User: My target is free methionine-R-sulfoxide reductase, an enzyme that reduces oxidized free methionine.

Target sequence: MYDFRPDAALPKPELYRDLLQAADALTENEPDAIANMANVAALMAEYLPHLNWAGFYRVVGDELILGPFIGRPACIRIAMGAGVCGTAAATATTQLVEDVHAFPGHIACDAASRSELVVPVRKGAGVVAVIDLDSPELARFDAEDAAGIEALAEMLSHRI

Starting minibinder sequence: EVDYSKVTSAELIPPTKGKGNFDLYAFIVSFEDDDNEYAIALIERKGKYYYIEVNIKTGIQVAHEEISKEEFEEILKILEEKQ

This is the structural model for those sequences.
């Protein structure tokens, strides 16, 4: 039984260090990608305040297909290159979006979402998934969130 | 519009190739007299062609456009030559 206890009073770098440590412990001996994504989605939702959605989209062919998540029902399929998630996957870059309503081509899977952070997960040469975080607050995510989730994505490159 | 004649380097990001009928080519690209790096993705999907450009340093999406097949092929040729 794991016993991870987030401390939201921590500065973001330390909060993400604790999140990464918990995710590493939960995933290091589990070969199943779905199980690992499910547990990591739960950890992100537990550790990170003011989210309305935390989870994954998986790259399958020319699409991103909904993976494990915490939140309200979401878009099932997103075309490669479409929306914030599709852009992150196609370019293999982090998308840090202060206002989703100002993002050209935004796909509104949940009307409550106002800001979004999407980070690609690579496995070998290609992007295999994106980590997607939504918040009902404008500009919820900053460079410290991006760096923290990028470190998580780097660890997950060997776990999903 | 971007002047691709000013590309000084392009490094192919190993492509995310999916099964089925689509192509994706992604490059990290530098331009003369510009200290930024850009990620450019060229996508063919279901007979349509798309161009995406992101400034990696700032995270800003510079372009996200449907383009012609001819334009897609021209840009791809230029970037492959600079690789």
């Amino acid at each position: 039984m794991y016993d991870f206890r987030p401390d939201a009073a921590l500065p973001k770098p330390e909060l993400y260090r604790d999140l990464l440590q918990a995710a590493d412990a939960l995933t290091e001996n589990e070969p199943d990608a779905i199980a690992n994504m499910a547990n990591v989605a739960a950890l992100m939702a537990e550790y990170l305040p003011h989210l309305n959605w935390a989870g994954f989209y998986r790259v399958v062919g020319d699409e991103l297909i909904l993976g494990p998540f915490i939140g309200r029902p979401a878009c099932i399929r997103i075309a490669m290159g479409a929306g914030v998630c599709g852009t992150a996957a196609a370019t293999a870059t982090t998308q840090l979006v202060e206002d989703v309503h100002a993002f050209p081509g935004h796909i509104a899977c949940d009307a409550a979402s106002r800001s979004e952070l999407v980070v690609p997960v690579r496995k070998g040469a290609g992007v295999v998934a994106v980590i997607d975080l939504d918040s009902p607050e404008l500009a919820r995510f900053d460079a410290e969130d991006a760096a923290g989730i990028e470190a998580l994505a780097e660890m997950l490159s060997h776990r999903i | 519009e971007v002047d691709y004649s000013k590309v000084t380097s392009a490094e192919l990001i190993p492509p995310t190739k999916g099964k089925g009928n689509f192509d994706l080519y992604a490059f990290i690209v530098s331009f003369e007299d510009d200290d930024n790096e850009y990620a450019i993705a060229l996508i063919e999907r279901k007979g349509k062609y798309y161009y995406i450009e992101v400034n990696i340093k700032t995270g800003i999406q510079v372009a996200h456009e449907e383009i012609s097949k001819e334009e897609f092929e021209e840009i791809l040729k230029i970037l492959e030559e600079k690789q």

Where does the binder sit?

Advisor: Its strands lie across a target helix bearing Thr87, Ala90 and Thr91, and reach the loops carrying Asp62, Met80 and Phe103. All structures and binding outcomes here are computed, not measured.

User: Say whether L24E/Q61F hurts or helps binding to the target.

Advisor: It is predicted to hurt badly. In the starting design, binder Leu24 rests on target Ala90, while binder Gln61 hydrogen-bonds to target Thr87 and touches Phe103. The variant has no reliable bound structure. Burying a charge against alanine may be costly, as may losing the hydrogen bond, but the effects cannot be separated.

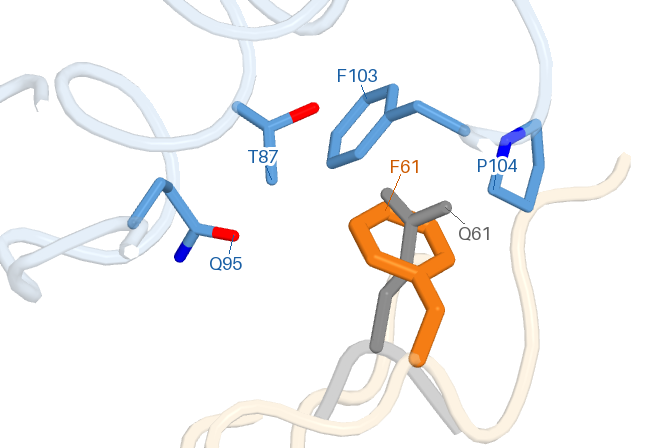
Q61F, with the old side chain in gray, the new one in orange, and target Thr87, Gln95, Phe103 and Pro104 in blue. These views use one predicted model apiece and draw its polar contacts as dashes; the discussion ignores those that don't recur across predictions.

User: Comment on whether A39I/A41E favours or disfavours binding.

Advisor: It strongly disfavours predicted binding. Both binder alanines lie against target Thr91, and Ala41 also meets target Ala90. The variant cannot be placed with confidence, perhaps because this close fit leaves little room for bulk or charge.

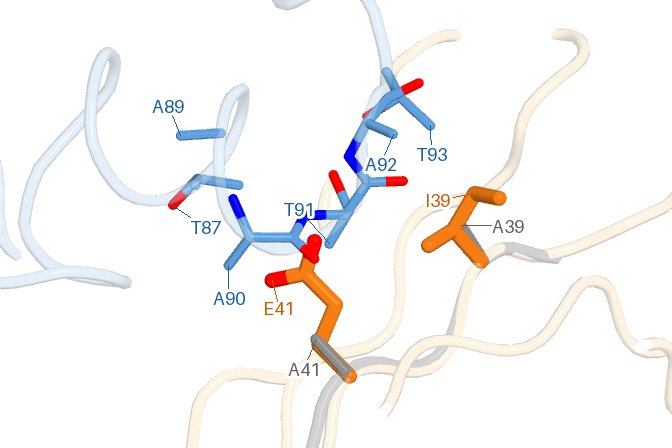
A39I/A41E laid onto the earlier design's pose, near target Thr87, Ala90, Thr91 and Thr93.

User: Does A26S/R45E weaken binding?

Advisor: Yes, predicted binding falls sharply. Binder Ala26 only grazes target Ala90, but binder Arg45 forms a salt bridge with target Asp62, hydrogen-bonds to its backbone and touches Ala79. No dependable pose emerges for the variant. Glutamate would plausibly repel that aspartate, though the serine may contribute too.

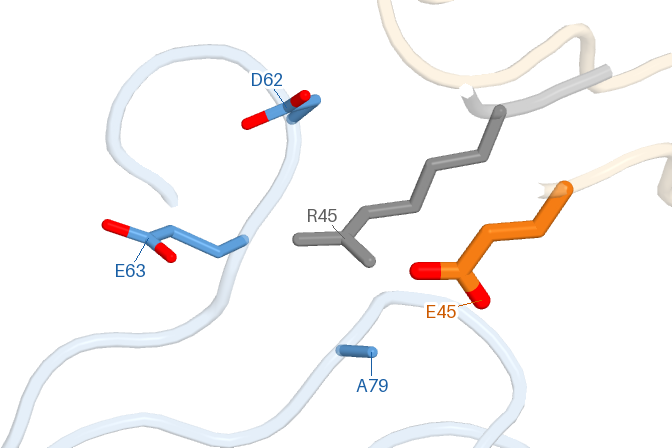
R45E beside target Asp62, Glu63 and Ala79.

User: How does P14I compare with the running best in affinity?

Advisor: It is predicted to outperform the starting design, and becomes the running best. In the binder's first strand, Pro14 touches target Ala125, whereas isoleucine packs against target Ala92. Isoleucine suits strands better than proline and offers a branched nonpolar surface, either of which could explain the gain.

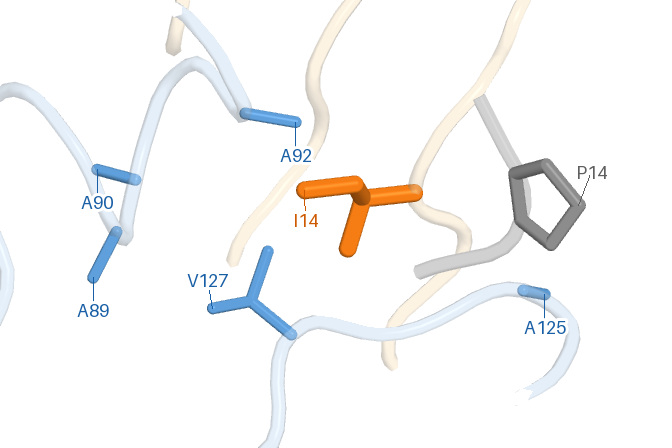
P14I with target Ala89, Ala90, Ala92, Ala125 and Val127.

User: Does A41P hurt or help?

Advisor: It hurts modelled binding greatly. Proline at binder position 41 still meets target Ala90 and Thr91, as alanine does. Nearby, binder Ile52 loses target Thr91, while binder Ala39 and Ile56 gain contact with target Thr91 and Thr93, respectively. These shifts hardly explain so large a loss; proline, lacking a backbone NH, probably disturbs the binder's third strand.

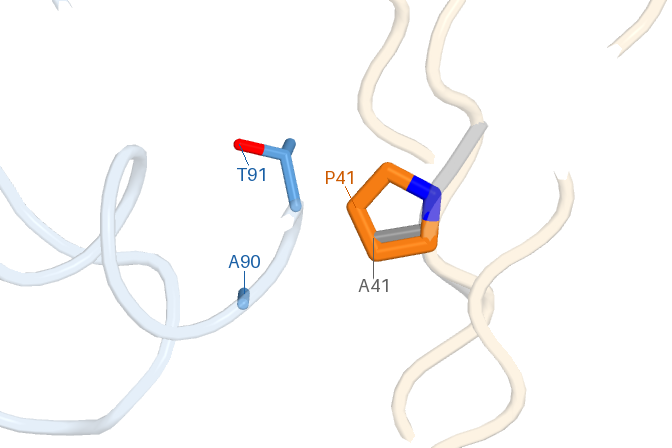
A41P next to target Ala90 and Thr91.

User: Does R45I/Q61F favour or disfavour binding?

Advisor: It heavily disfavours binding in the prediction, leaving no trustworthy pose. Isoleucine cannot reproduce binder Arg45's salt bridge to target Asp62, and phenylalanine cannot make binder Gln61's hydrogen bond to target Thr87. Losing either polar link could be responsible.

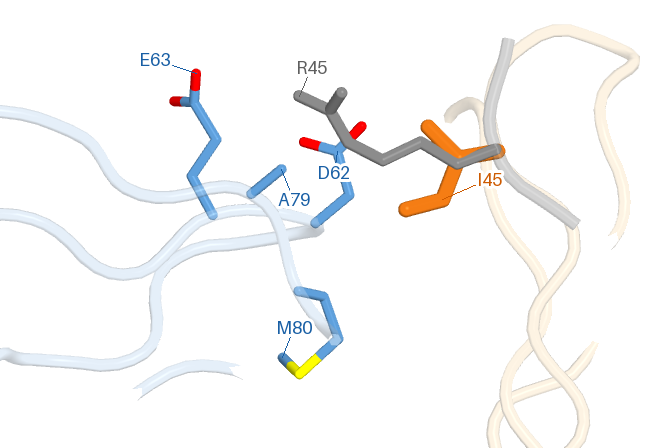
R45I with target Asp62, Glu63, Ala79 and Met80.

User: Does I43L/G59A weaken binding?

Advisor: No, predicted binding looks about the same. Binder Ile43 only brushes target Met80, Gly81 and Ala90, while leucine settles against Met80. Binder Gly59 skims target Gln95, while alanine reaches Leu96. Binder Ile56 also gains target Thr93, but binder Phe22 loses target Met80, so the changes may cancel. The running best still carries P14I alone.

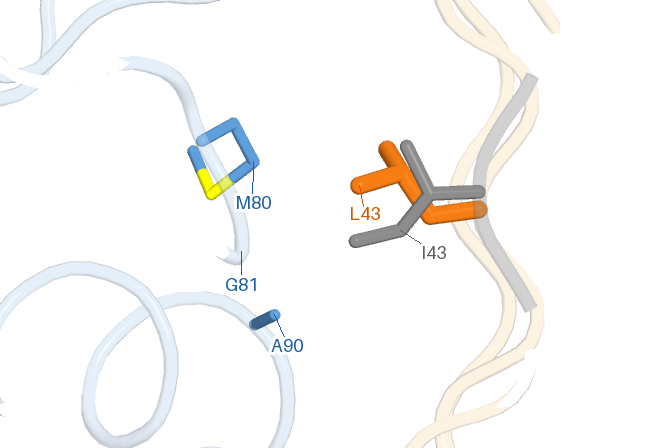
I43L near target Met80, Gly81 and Ala90.

User: I would like to know how E53M/Q61T compares with the running best.

Advisor: Its computed affinity is better, and both mutations carry forward. Binder position 53 has no lasting target contact before or after. Binder Thr61 trades glutamine's contacts with target Thr87 and Phe103 for a hydrogen bond to Gln95. Target Thr87 now hydrogen-bonds to binder His64 and packs against binder Ile52. The shorter polar side chain may let these neighbours settle in, although neither mutation is tested alone.

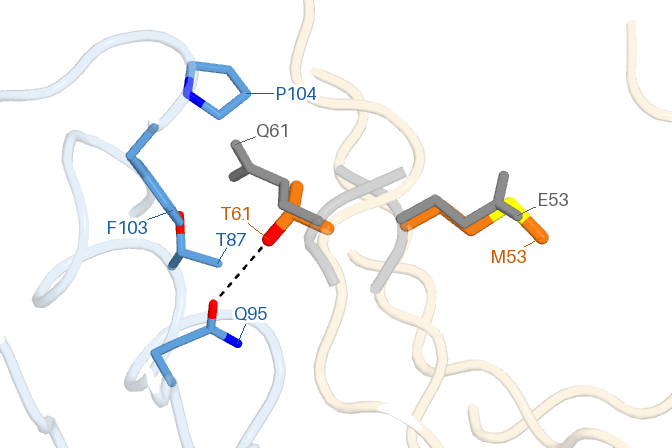
E53M/Q61T with target Thr87, Gln95, Phe103 and Pro104.

User: Say whether K19N/L24M hurts or helps.

Advisor: It hurts predicted binding. Binder loop position 19 makes no stable target contact with either side chain. Binder Met24 touches target Met80 and Ala90 just as leucine does, but binder Phe22 loses its contact with that target methionine. The longer, more flexible side chain may unsettle this patch, though the loop mutation could also matter.

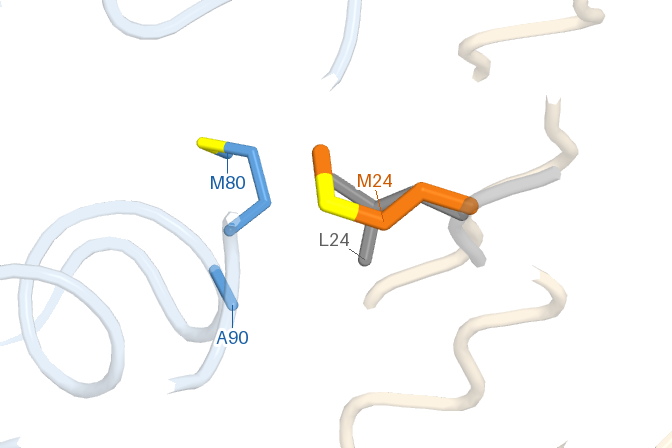
L24M beside target Met80 and Ala90.

User: Comment on whether V7I favours or disfavours binding.

Advisor: It is expected to do neither, and is not kept. Neither valine nor isoleucine in this binder loop steadily engages the target. Binder Leu24 loses contact with target Met80, at no evident cost.

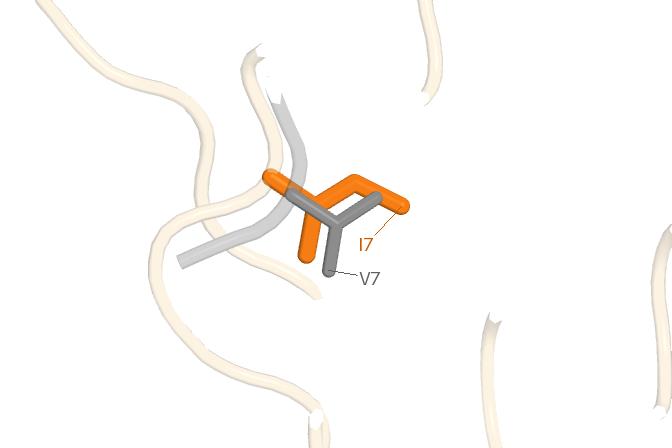
V7I, with no target residue close enough to draw.

User: Does F22Y/I52E weaken binding?

Advisor: Yes, severely, according to the prediction. Binder Phe22 lies against target Gly61, Asp62 and Met80, and binder Ile52 covers target Gly81, Thr87 and Thr91. The variant finds no convincing pose. A carboxylate buried in the isoleucine's place is a likely cause, but tyrosine's added hydroxyl cannot be excluded.

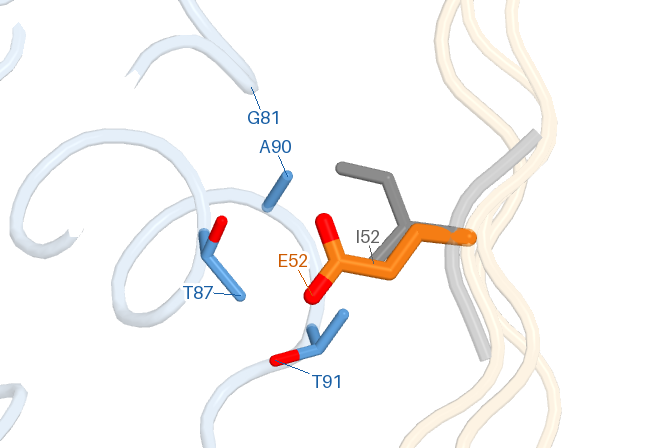
I52E laid onto the earlier design's pose, with target Gly81, Thr87, Ala90 and Thr91.

User: How does R45H compare with the running best in affinity?

Advisor: It is predicted to fall far short. Binder His45 still hydrogen-bonds to target Asp62, but arginine's salt bridge and its packing against target Asp62 and Ala79 disappear. Binder Leu24 also loses target Met80. This single mutation suggests that a hydrogen bond is not enough: the site seems to need arginine's reach and positive charge, consistent with the glutamate and isoleucine designs.

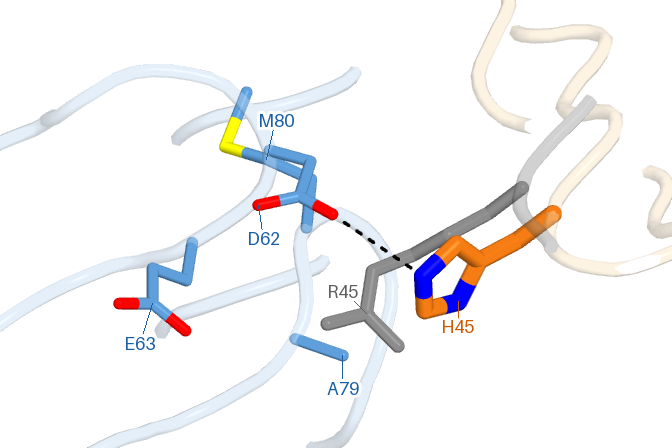
R45H with target Asp62, Glu63, Ala79 and Met80.

User: Does V54T/G59K hurt or help?

Advisor: It helps predicted binding, and this design becomes the running best. Binder Val54 packs against target Thr91 and Thr93; threonine, similar in shape but polar, instead hydrogen-bonds to target Gln95. Where binder Gly59 hardly reaches that glutamine, lysine lies along target Thr94, Leu96 and Ala146, makes a backbone-to-backbone hydrogen bond with Leu96 and forms a salt bridge with Glu150. Its hydrocarbon stem and charged tip seem well matched to this surface.

Elsewhere, the backbone of binder Ile13 gains a hydrogen bond to target Arg122, and binder Ala41 and Thr61 pick up target Thr91 and Phe103, respectively. The gain belongs to the pair, since neither mutation is isolated.

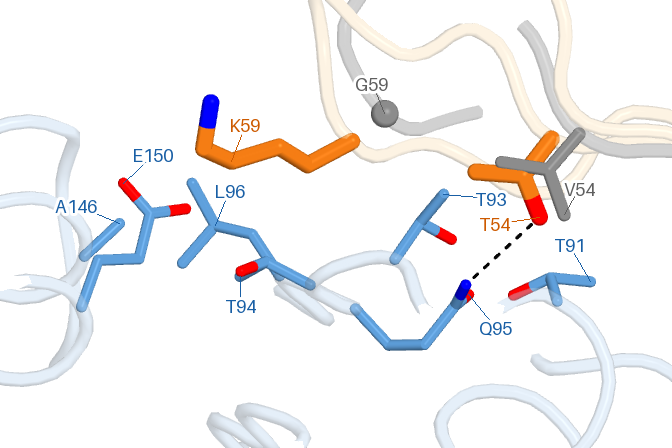
V54T/G59K with target Thr91, Thr93, Thr94, Gln95, Leu96, Ala146 and Glu150.

User: Does E44L/E80R favour or disfavour binding?

Advisor: Neither, as modelled, so the running best stands. Binder position 44 in the third strand and position 80 in the helix make no persistent target contact before or after, which probably explains why their charges matter so little.

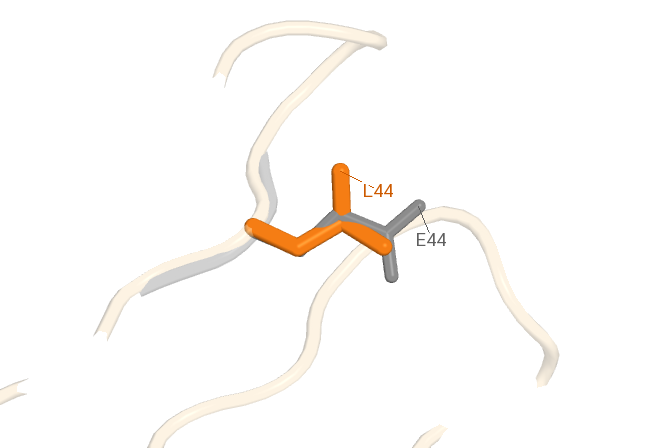
E44L, with no target residue near enough to show.

User: Does K19R/S30K weaken binding?

Advisor: No, computed binding looks unaffected, and the mutations are not retained. Binder position 19 is in a loop and position 30 is in the second strand. Neither holds on to the target, with the old side chains or the new.

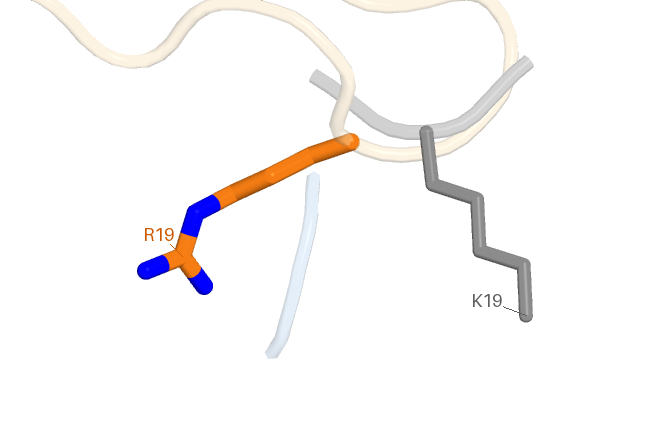
K19R, with no target residue within drawing range.

User: How does A39F/I52K compare with the running best?

Advisor: Its predicted affinity falls far below it. Binder Ala39 sits against target Thr93, and binder Ile52 against target Gly81, Thr87 and Thr91. No bound arrangement is credible for the variant. Phenylalanine may crowd a tight spot, and lysine may bury a charge, echoing the earlier designs with isoleucine at 39 and glutamate at 52.

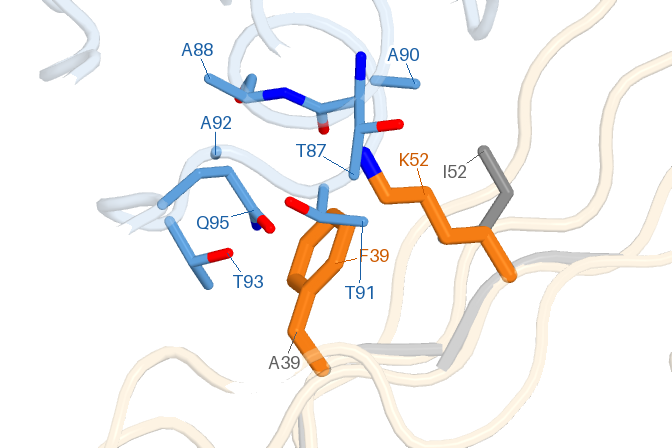
A39F/I52K laid onto the earlier design's pose, near target Thr87, Ala90, Thr91, Thr93 and Gln95.

User: Which design is best overall?

Advisor: The one carrying P14I/E53M/V54T/G59K/Q61T. It is predicted to bind far better than the start, with a confidently modelled interface.

Final sequence: EVDYSKVTSAELIIPTKGKGNFDLYAFIVSFEDDDNEYAIALIERKGKYYYIMTNIKTKITVAHEEISKEEFEEILKILEEKQ

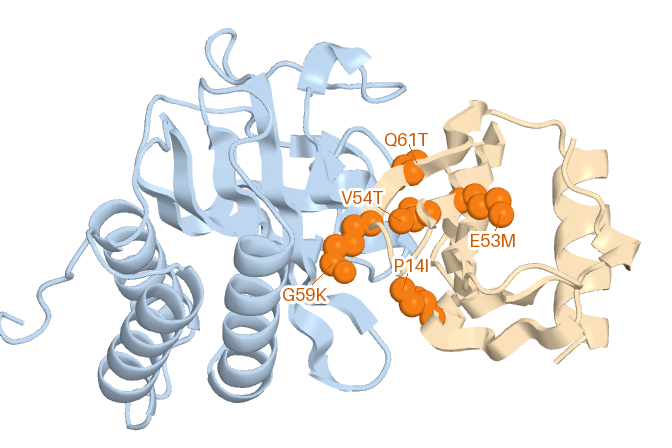
The whole final complex, with the target in pale blue, the binder in pale orange and side chains that differ from the start as orange spheres.

User: What does this target want from a binder?

Advisor: The predictions favour a snug nonpolar centre with polar links around it. On the binder, small Ala39 and Ala41 and hydrophobic Ile14, Leu24 and Ile52 cover the target stretch from Thr87 to Thr93, while binder Phe22 and Leu24 meet target Met80.

Around that centre, they favour long, positive side chains at binder positions 45 and 59, paired with target Asp62 and Glu150. Short polar threonines at binder positions 54 and 61 hydrogen-bond to target Gln95, and binder His64 does so to target Gly81 and Thr87.

The clearest things to avoid are proline at binder position 41 and the loss of binder Arg45. Paired mutations also argue, less directly, against charge at binder positions 24, 41 and 52, and bulk at 39 and 61. Designs that alter only positions without steady target contact leave predicted binding about where it is.